# Editing a nanobody against a salmonid SPRY-associated protein

The starting design was a 113-residue nanobody, modelled against a loop-rich patch of a SPRY-associated domain-containing protein from Salmoninae. The target sequence may represent just one domain of that protein. All structures and binding effects here came from computation and would need confirming at the bench.

Target: MPVSSPPTDAIWGTEVPGWALKHLDLSFNRLNDSGVVLLSARLEDPHGKLEKLRMSWCFLTETCCYTLGSVLGSNSSPLRELDVSNNDLQDSGMKMLSAGLGNPHCKLEILSLSFCSVTEEGCASLASALRSNPSHLRKFEPK

Starting nanobody: DVQLVESGGGLVQPGGSLRLSCAASESIAGVSQMAWYRQGPGEQRELVAVIQKSGNAGYADSVKGRFTISRDNAKNMVYLLMSNLRPEDTAVYYCNRGGKDPWGQGTQVTVSS

A model of the two together, with the target as the first chain:
């Protein structure tokens, strides 16, 4: 994080303001659910250009999935790839996320969910959302 | 709530190995993720390794291929096997449940050439 960068983007930990960033990897950090809430305002910014976001191993729970679903359903989000693998999101998290994936505004093409404590029930919720939205989403479940 | 007691640190030469242990006062079998952190002199505490209750593990790039985290849920133990140690691995190492208070006292690892 550069000392001279605008302070409002300090949570991103990059030398570039969040507005210009296309790829962001926050993996392996104590981001947690509250960090996702803070990040969501930047992800829904109509000037934001972020296309790829990785948050693997970030101590996320199902709680953040409502916020992530809202981001994915936002008309202004350009996000195409989201990696939330290795977080304890569970089937309940998948149900919340699926609402956003089913939104016609969702532009997501790649979603990584490996090792998120998701069973066949959570996968069914996701599959249903994908059928209702003609996105090109690919699903990873290496169980 | 759960007390975590780290041990196994010491002074070691570069290239050496150590095995750190973390004893939990209560069952960790239901704890979804257990982690090792470290804090070097004048530095902030950083995440080193994480292990899920399934045994799936992840590592910081700086230690990948050299460190191995493991957990024994039956014994309420978490381990960090450190090999090919470097001076920059010198730190106090802490075991924790996803970075939550309270923290143990940690165990000092010093890699000295």

Residues are numbered sequentially along each chain, without an antibody numbering scheme. The nanobody's framework and CDR2 covered a group of aromatic side chains on the target. Binder V50 lay against target F28, W57 and F59, binder L47 against F28 and F59, and binder A60 against F28. Further along CDR2, Q52 rested on target W57 and hydrogen-bonded to the backbone of F115, while N56 met both rings and hydrogen-bonded to target N86.

In CDR1, binder S32 sat against target D88, and Q33 lay on target F59 with a hydrogen bond to the N86 backbone. Target R30 was held by framework Y37 and by a hydrogen bond from the backbone of G99 in CDR3. This design served as the first lead.

## S54R

The predicted effect of S54R was a decrease in binding. Binder S54, in CDR2, had made no lasting contact with the target. The arginine only grazed target F115, and binder N56 lost its packing against target W57. The long side chain may have unsettled the loop while offering little in return.

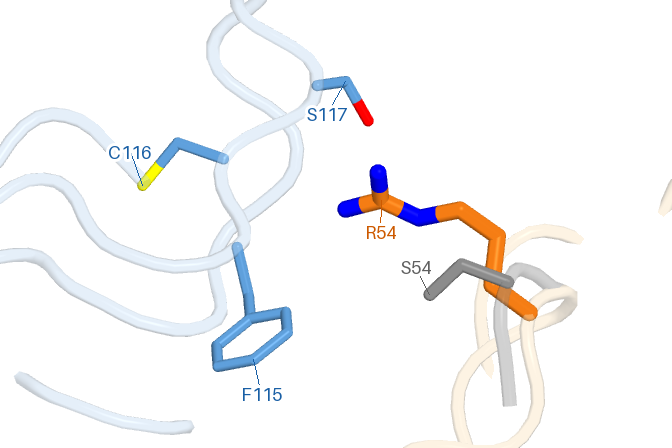
S54R beside target F115, C116 and S117, with the old side chain in gray, the new one in orange and target residues in blue. Each close-up shows one of several predicted models, with close polar atoms joined by dashes; a bond that most other predictions lack is treated as absent in the text.

## G58M

The G58M variant's predicted affinity fell sharply. Binder G58, in CDR2, had lightly brushed target F28 and W57, and with methionine there the complex could no longer be modelled reliably. Methionine often suits aromatic neighbours, but this stretch of backbone probably ran too close to the rings to admit it.

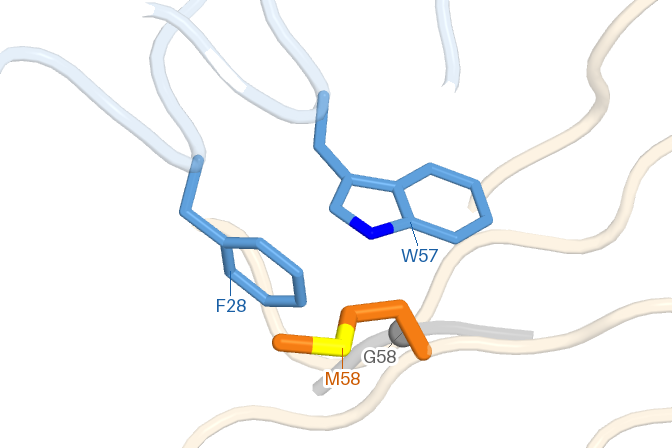
G58M with target F28 and W57.

## V50L/Y59M

Against the current lead, V50L/Y59M was predicted to bind less well. Both edits were in CDR2. Leucine at 50 met the same target residues as valine had, F28, W57 and F59, and methionine at binder position 59 kept the tyrosine's marginal contact with target F28. The contacts did not explain the loss or assign it to either edit.

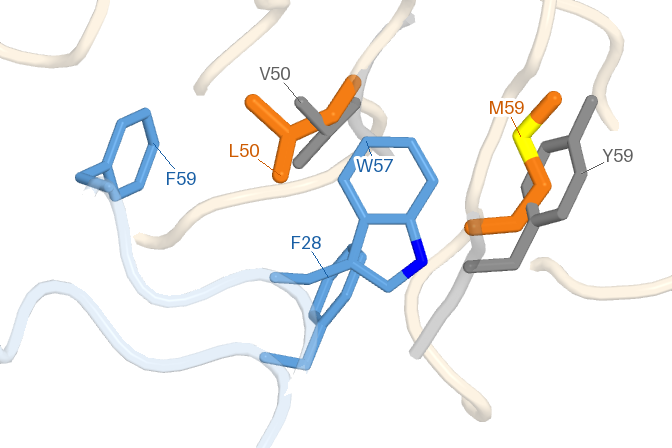
V50L/Y59M with target F28, W57 and F59.

## V50L

V50L alone also showed reduced binding in the model, so the tyrosine edit was not needed to produce a loss. Leucine again reached target F28, W57 and F59. It is longer than valine and branches further from the backbone, so I would infer a poorer fit among the same rings.

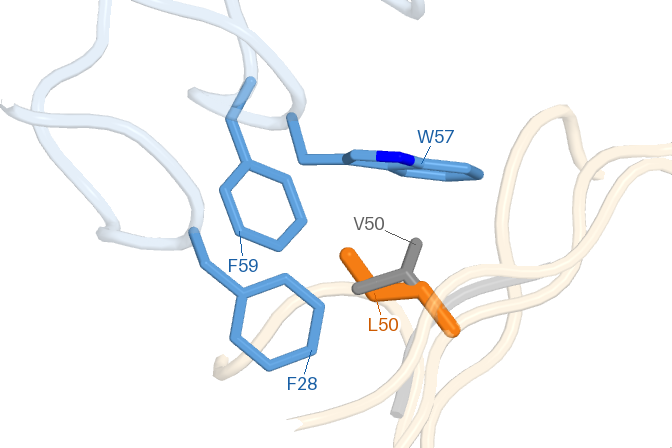
V50L among target F28, W57 and F59.

## G58P/G98R

G58P/G98R was expected to lower affinity greatly. Binder G58 had skimmed target F28 and W57, and G98 in CDR3 had skimmed target R30 and F59. The variant had no dependable placement on the target. Proline restricts the backbone, and arginine would bring bulk and positive charge near R30, so either edit could have been responsible.

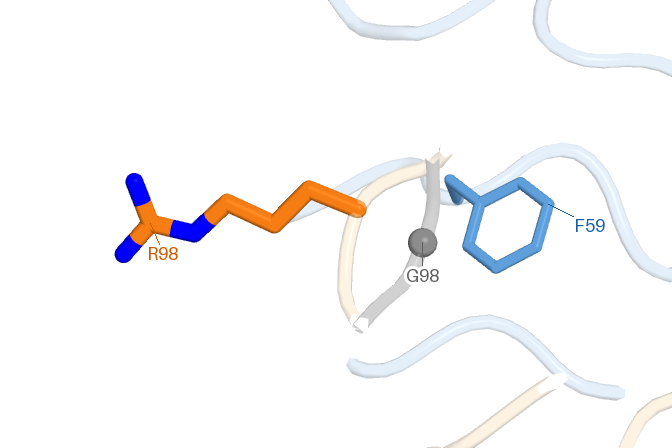
G98R near target F59, with the variant laid onto the earlier design's pose.

## Q52Y

Of the current lead and the Q52Y variant, the lead was by far the better predicted binder. The glutamine had done two jobs, lying on target W57 and hydrogen-bonding to the F115 backbone. Tyrosine gave no trustworthy complex. A rigid ring probably could not reproduce the reach and bonding geometry of that flexible amide.

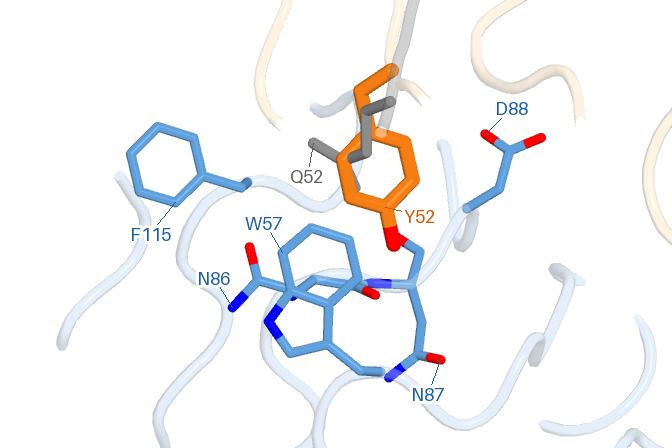
Q52Y with target W57, N86, N87, D88 and F115.

## S32T/G58S

For S32T/G58S, the computed change in binding was a large decrease. Binder S32 had rested against target D88, and G58 had lain just within reach of target F28 and W57. Neither edit added much bulk, yet no convincing binding mode remained. That fitted the idea of very little room at 58, although the threonine's extra methyl group could also have contributed.

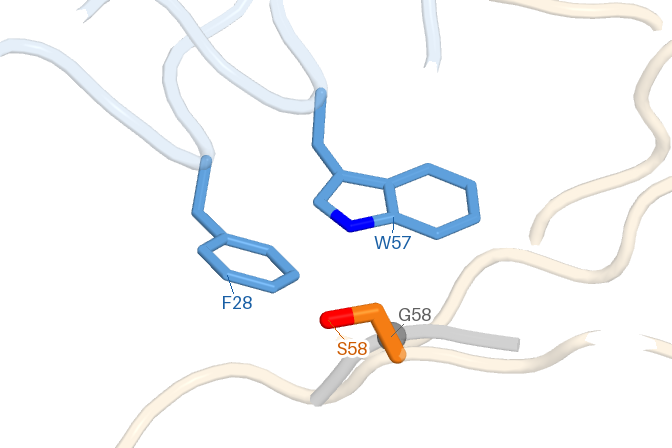
G58S with target F28 and W57.

## S32K/N56M

The modelled affinity of S32K/N56M dropped steeply. Lysine at 32 might in principle have paired with target D88, but the model gave no secure pose in which to look for a salt bridge. Methionine at 56 also removed the amide that had bonded to target N86 while lying against W57 and F115. The two effects could not be separated.

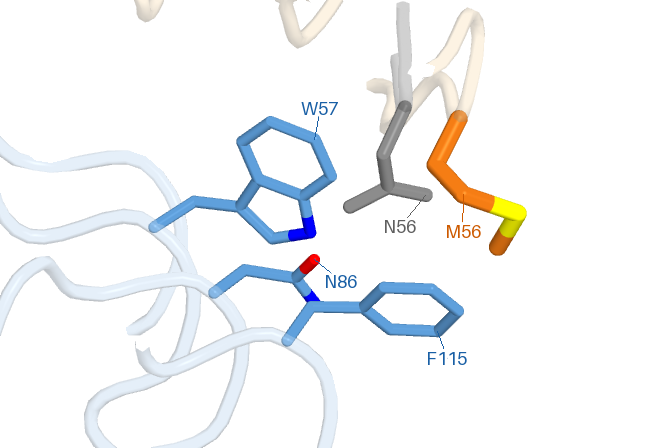
N56M with target W57, N86 and F115.

## S54R/G99S

Compared with the current lead, S54R/G99S was predicted to bind better, and both edits were carried forward. Binder R54 made no persistent target contact, just as the serine had not. In CDR3, S99 kept the backbone hydrogen bond to target R30 that glycine had made.

Since S54R alone had been unfavourable, G99S was the likelier source of the gain, though it was never tested by itself. The contacts at the edited positions gave no clear reason. Serine may have steadied the loop, and it also supplied a hydroxyl near the target's polar R30 and N32.

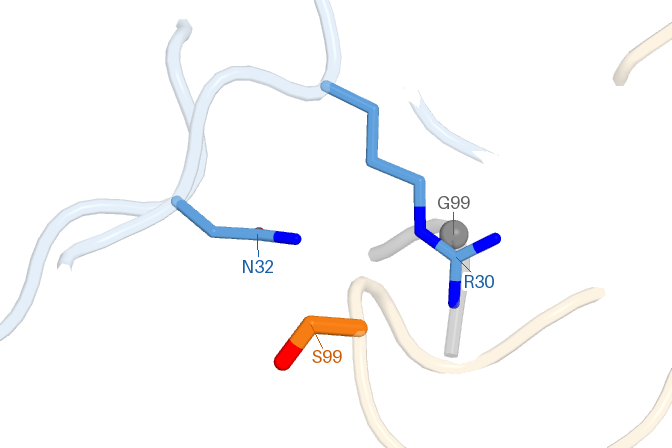
G99S with target R30 and N32, with the old binder laid onto the new pose.

## Q52Y/A57W

The Q52Y/A57W variant showed greatly reduced predicted binding and could not be placed with confidence. It again gave up the glutamine that had rested on target W57 and bonded to the F115 backbone. It also put a tryptophan in CDR2 where binder A57 had only grazed the target's W57. Q52Y had been very damaging alone, so this said little about the added tryptophan.

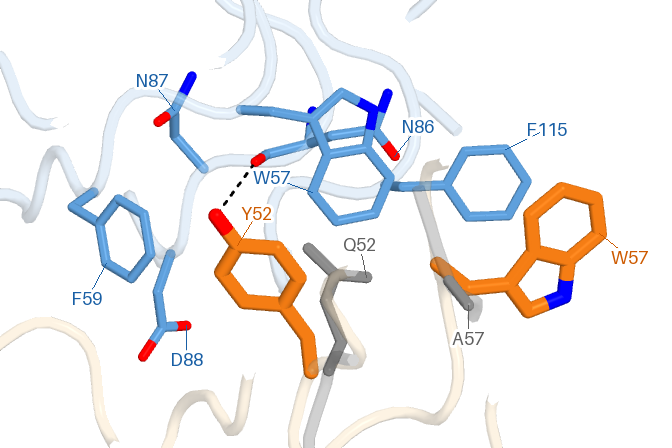
Q52Y/A57W with target W57, F59, N86, N87, D88 and F115.

## Q33E

Q33E was expected to raise affinity, and the variant became the current lead. Glutamate is almost the same shape as glutamine, and it preserved the packing against target F59. The new contact appeared next door, where binder S32 gained a hydrogen bond to target D88.

An acid so near D88 was not an obvious match, and no salt bridge accounted for the gain. A small adjustment of CDR1 that presented the serine hydroxyl better is a plausible reading.

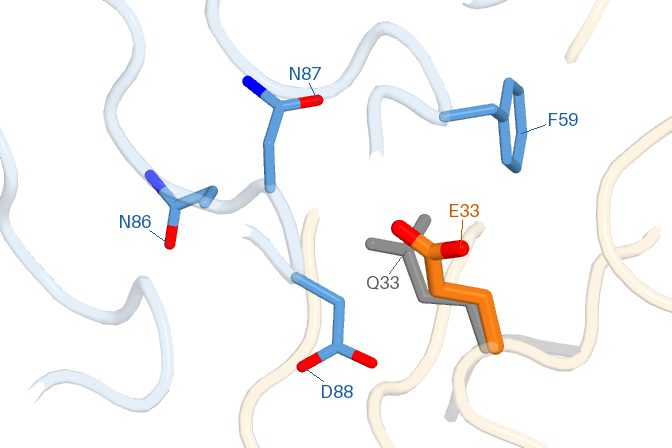
Q33E with target F59, N86, N87 and D88.

## G98R

Between G98R and the current lead, the prediction strongly favoured the lead. Binder G98 had made only glancing contact with target F59, but arginine alone was enough to leave the complex without a reliable pose. Its length, its positive charge in the neighbourhood of target R30, or both, may have been the trouble.

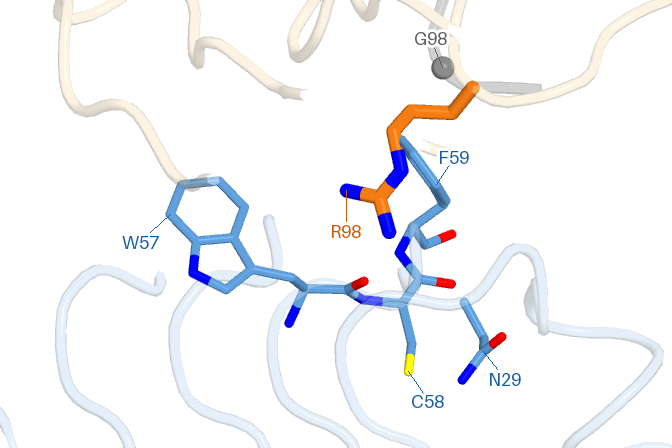
G98R with target N29, W57, C58 and F59, with the variant laid onto the earlier design's pose.

## E33M/S99G

E33M/S99G brought a large decrease in computed binding. Methionine at 33 kept the contact with target F59 and added one with N87, but binder S32 lost its hydrogen bond to target D88 and binder A35 came away from F59.

In the current lead, S99 had by now settled against target R30 and hydrogen-bonded to target N32. Glycine offered only a backbone bond to R30. Contacts were thus lost in both CDR1 and CDR3, and neither edit could be blamed alone.

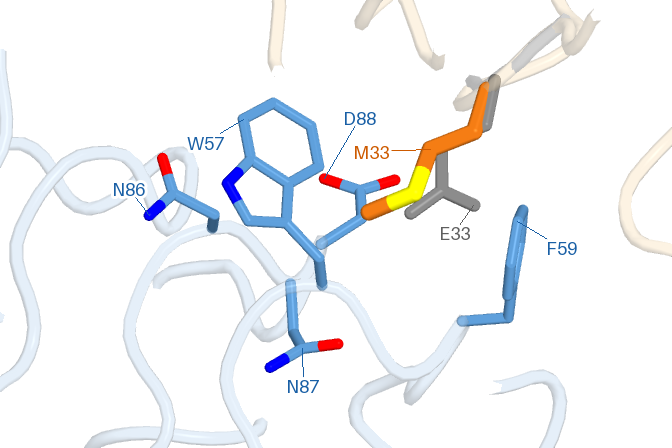
E33M with target W57, F59, N86, N87 and D88.

## E33H/N56F

Predicted affinity for E33H/N56F decreased markedly, and the model found no credible arrangement of the pair. Binder E33 had lain on target F59, and N56 against target W57 and F115. Both edits put rings next to target rings, which can be favourable, but stacking needs space and the right angle. One or both sites may have lacked them.

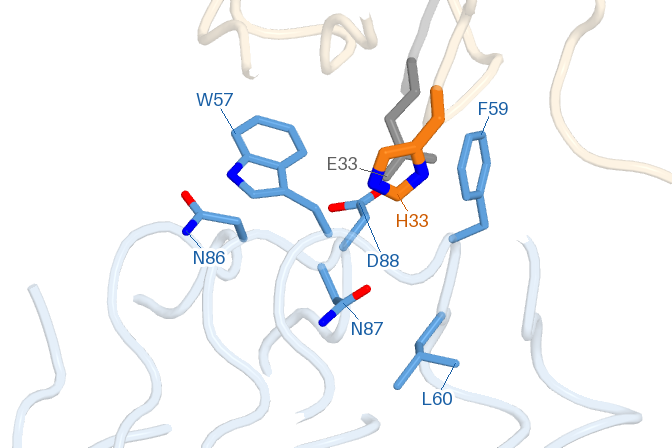
E33H with target W57, F59, L60, N86, N87 and D88.

## N56F

Relative to the current lead, N56F by itself was predicted to bind far worse, again without a settled pose. This edit could therefore have accounted for the preceding result, leaving histidine at 33 unresolved. The asparagine no longer bonded to target N86 in this lead, so its compact fit against W57 and F115 was probably what phenylalanine spoiled.

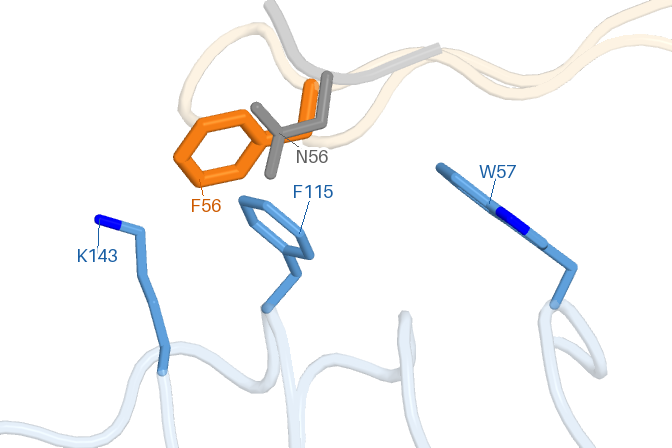
N56F with target W57, F115 and K143.

## A57T/K100G

A57T/K100G showed essentially unchanged predicted binding, and neither edit was kept. Threonine at binder position 57 brushed target W57 as alanine had. In CDR3, K100 had just reached target T61, whereas glycine just reached R30. Binder S99 lost both its packing on target R30 and its hydrogen bond to N32, which suggested that those contacts were dispensable or that something compensated for them.

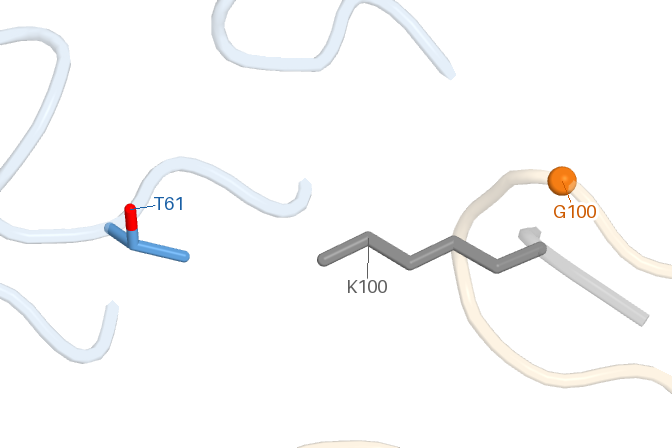
K100G near target T61.

## R54S/G98D

R54S/G98D was expected to leave affinity about where it was, so the current lead stayed. Neither arginine nor serine at 54 engaged the target consistently. Aspartate at 98 lightly touched target R30 and F59, where glycine had touched only F59, and binder S99 lost its bond to target N32.

Position 98 could evidently carry a side chain, at least in this pairing. A short acid may suit the vicinity of R30 better than a long base, although no salt bridge appeared.

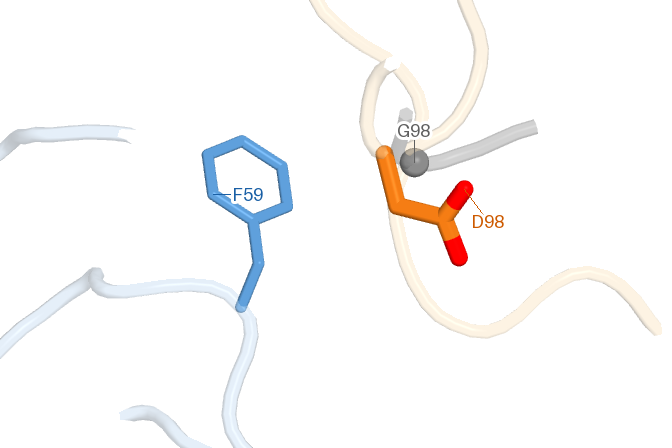
G98D near target F59.

## The final design

The best design overall was Q33E/S54R/G99S. It was predicted to bind far better than the starting nanobody, with moderate confidence in the modelled interface.

Final nanobody: DVQLVESGGGLVQPGGSLRLSCAASESIAGVSEMAWYRQGPGEQRELVAVIQKRGNAGYADSVKGRFTISRDNAKNMVYLLMSNLRPEDTAVYYCNRGSKDPWGQGTQVTVSS

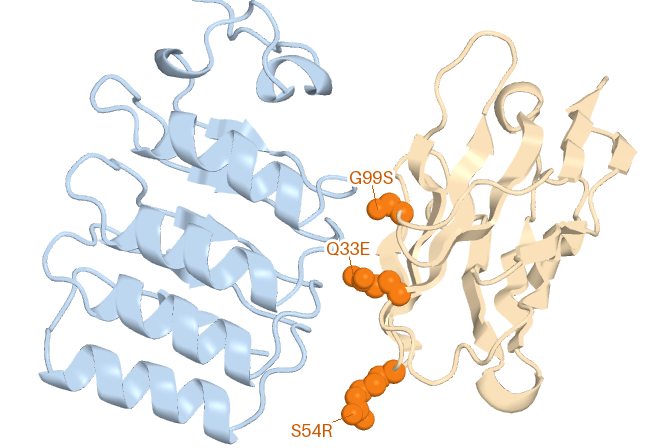
The final complex, with the target in pale blue, the binder in pale orange and the side chains that differ from the start as orange spheres.

## What this target wants from a binder

The predictions favoured a close fit of modest side chains over target F28, W57, F59 and F115. Binder L47, V50, A35 and A60 supplied nonpolar packing, with valine preferred to leucine at 50. Q52 and N56 laid amide side chains against the rings, and Q52 also bonded to the F115 backbone. Of these positions, only 50, 52 and 56 were varied.

Around that centre, the favoured residues were polar: serine at binder 32 to bond with target D88, and glutamate at 33 against target F59. Serine at 99 probably helped beside target R30 and N32, with binder Y37 also supporting R30. Binder positions 54, 57 and 100 contributed little direct contact.

The predictions argued against tyrosine at binder 52, phenylalanine at 56 and arginine at 98. They also favoured keeping glycine at 58, since every variant that replaced it fared far worse, though only methionine was tested alone. On this aromatic surface, a larger or more hydrophobic side chain was no substitute for one that fitted.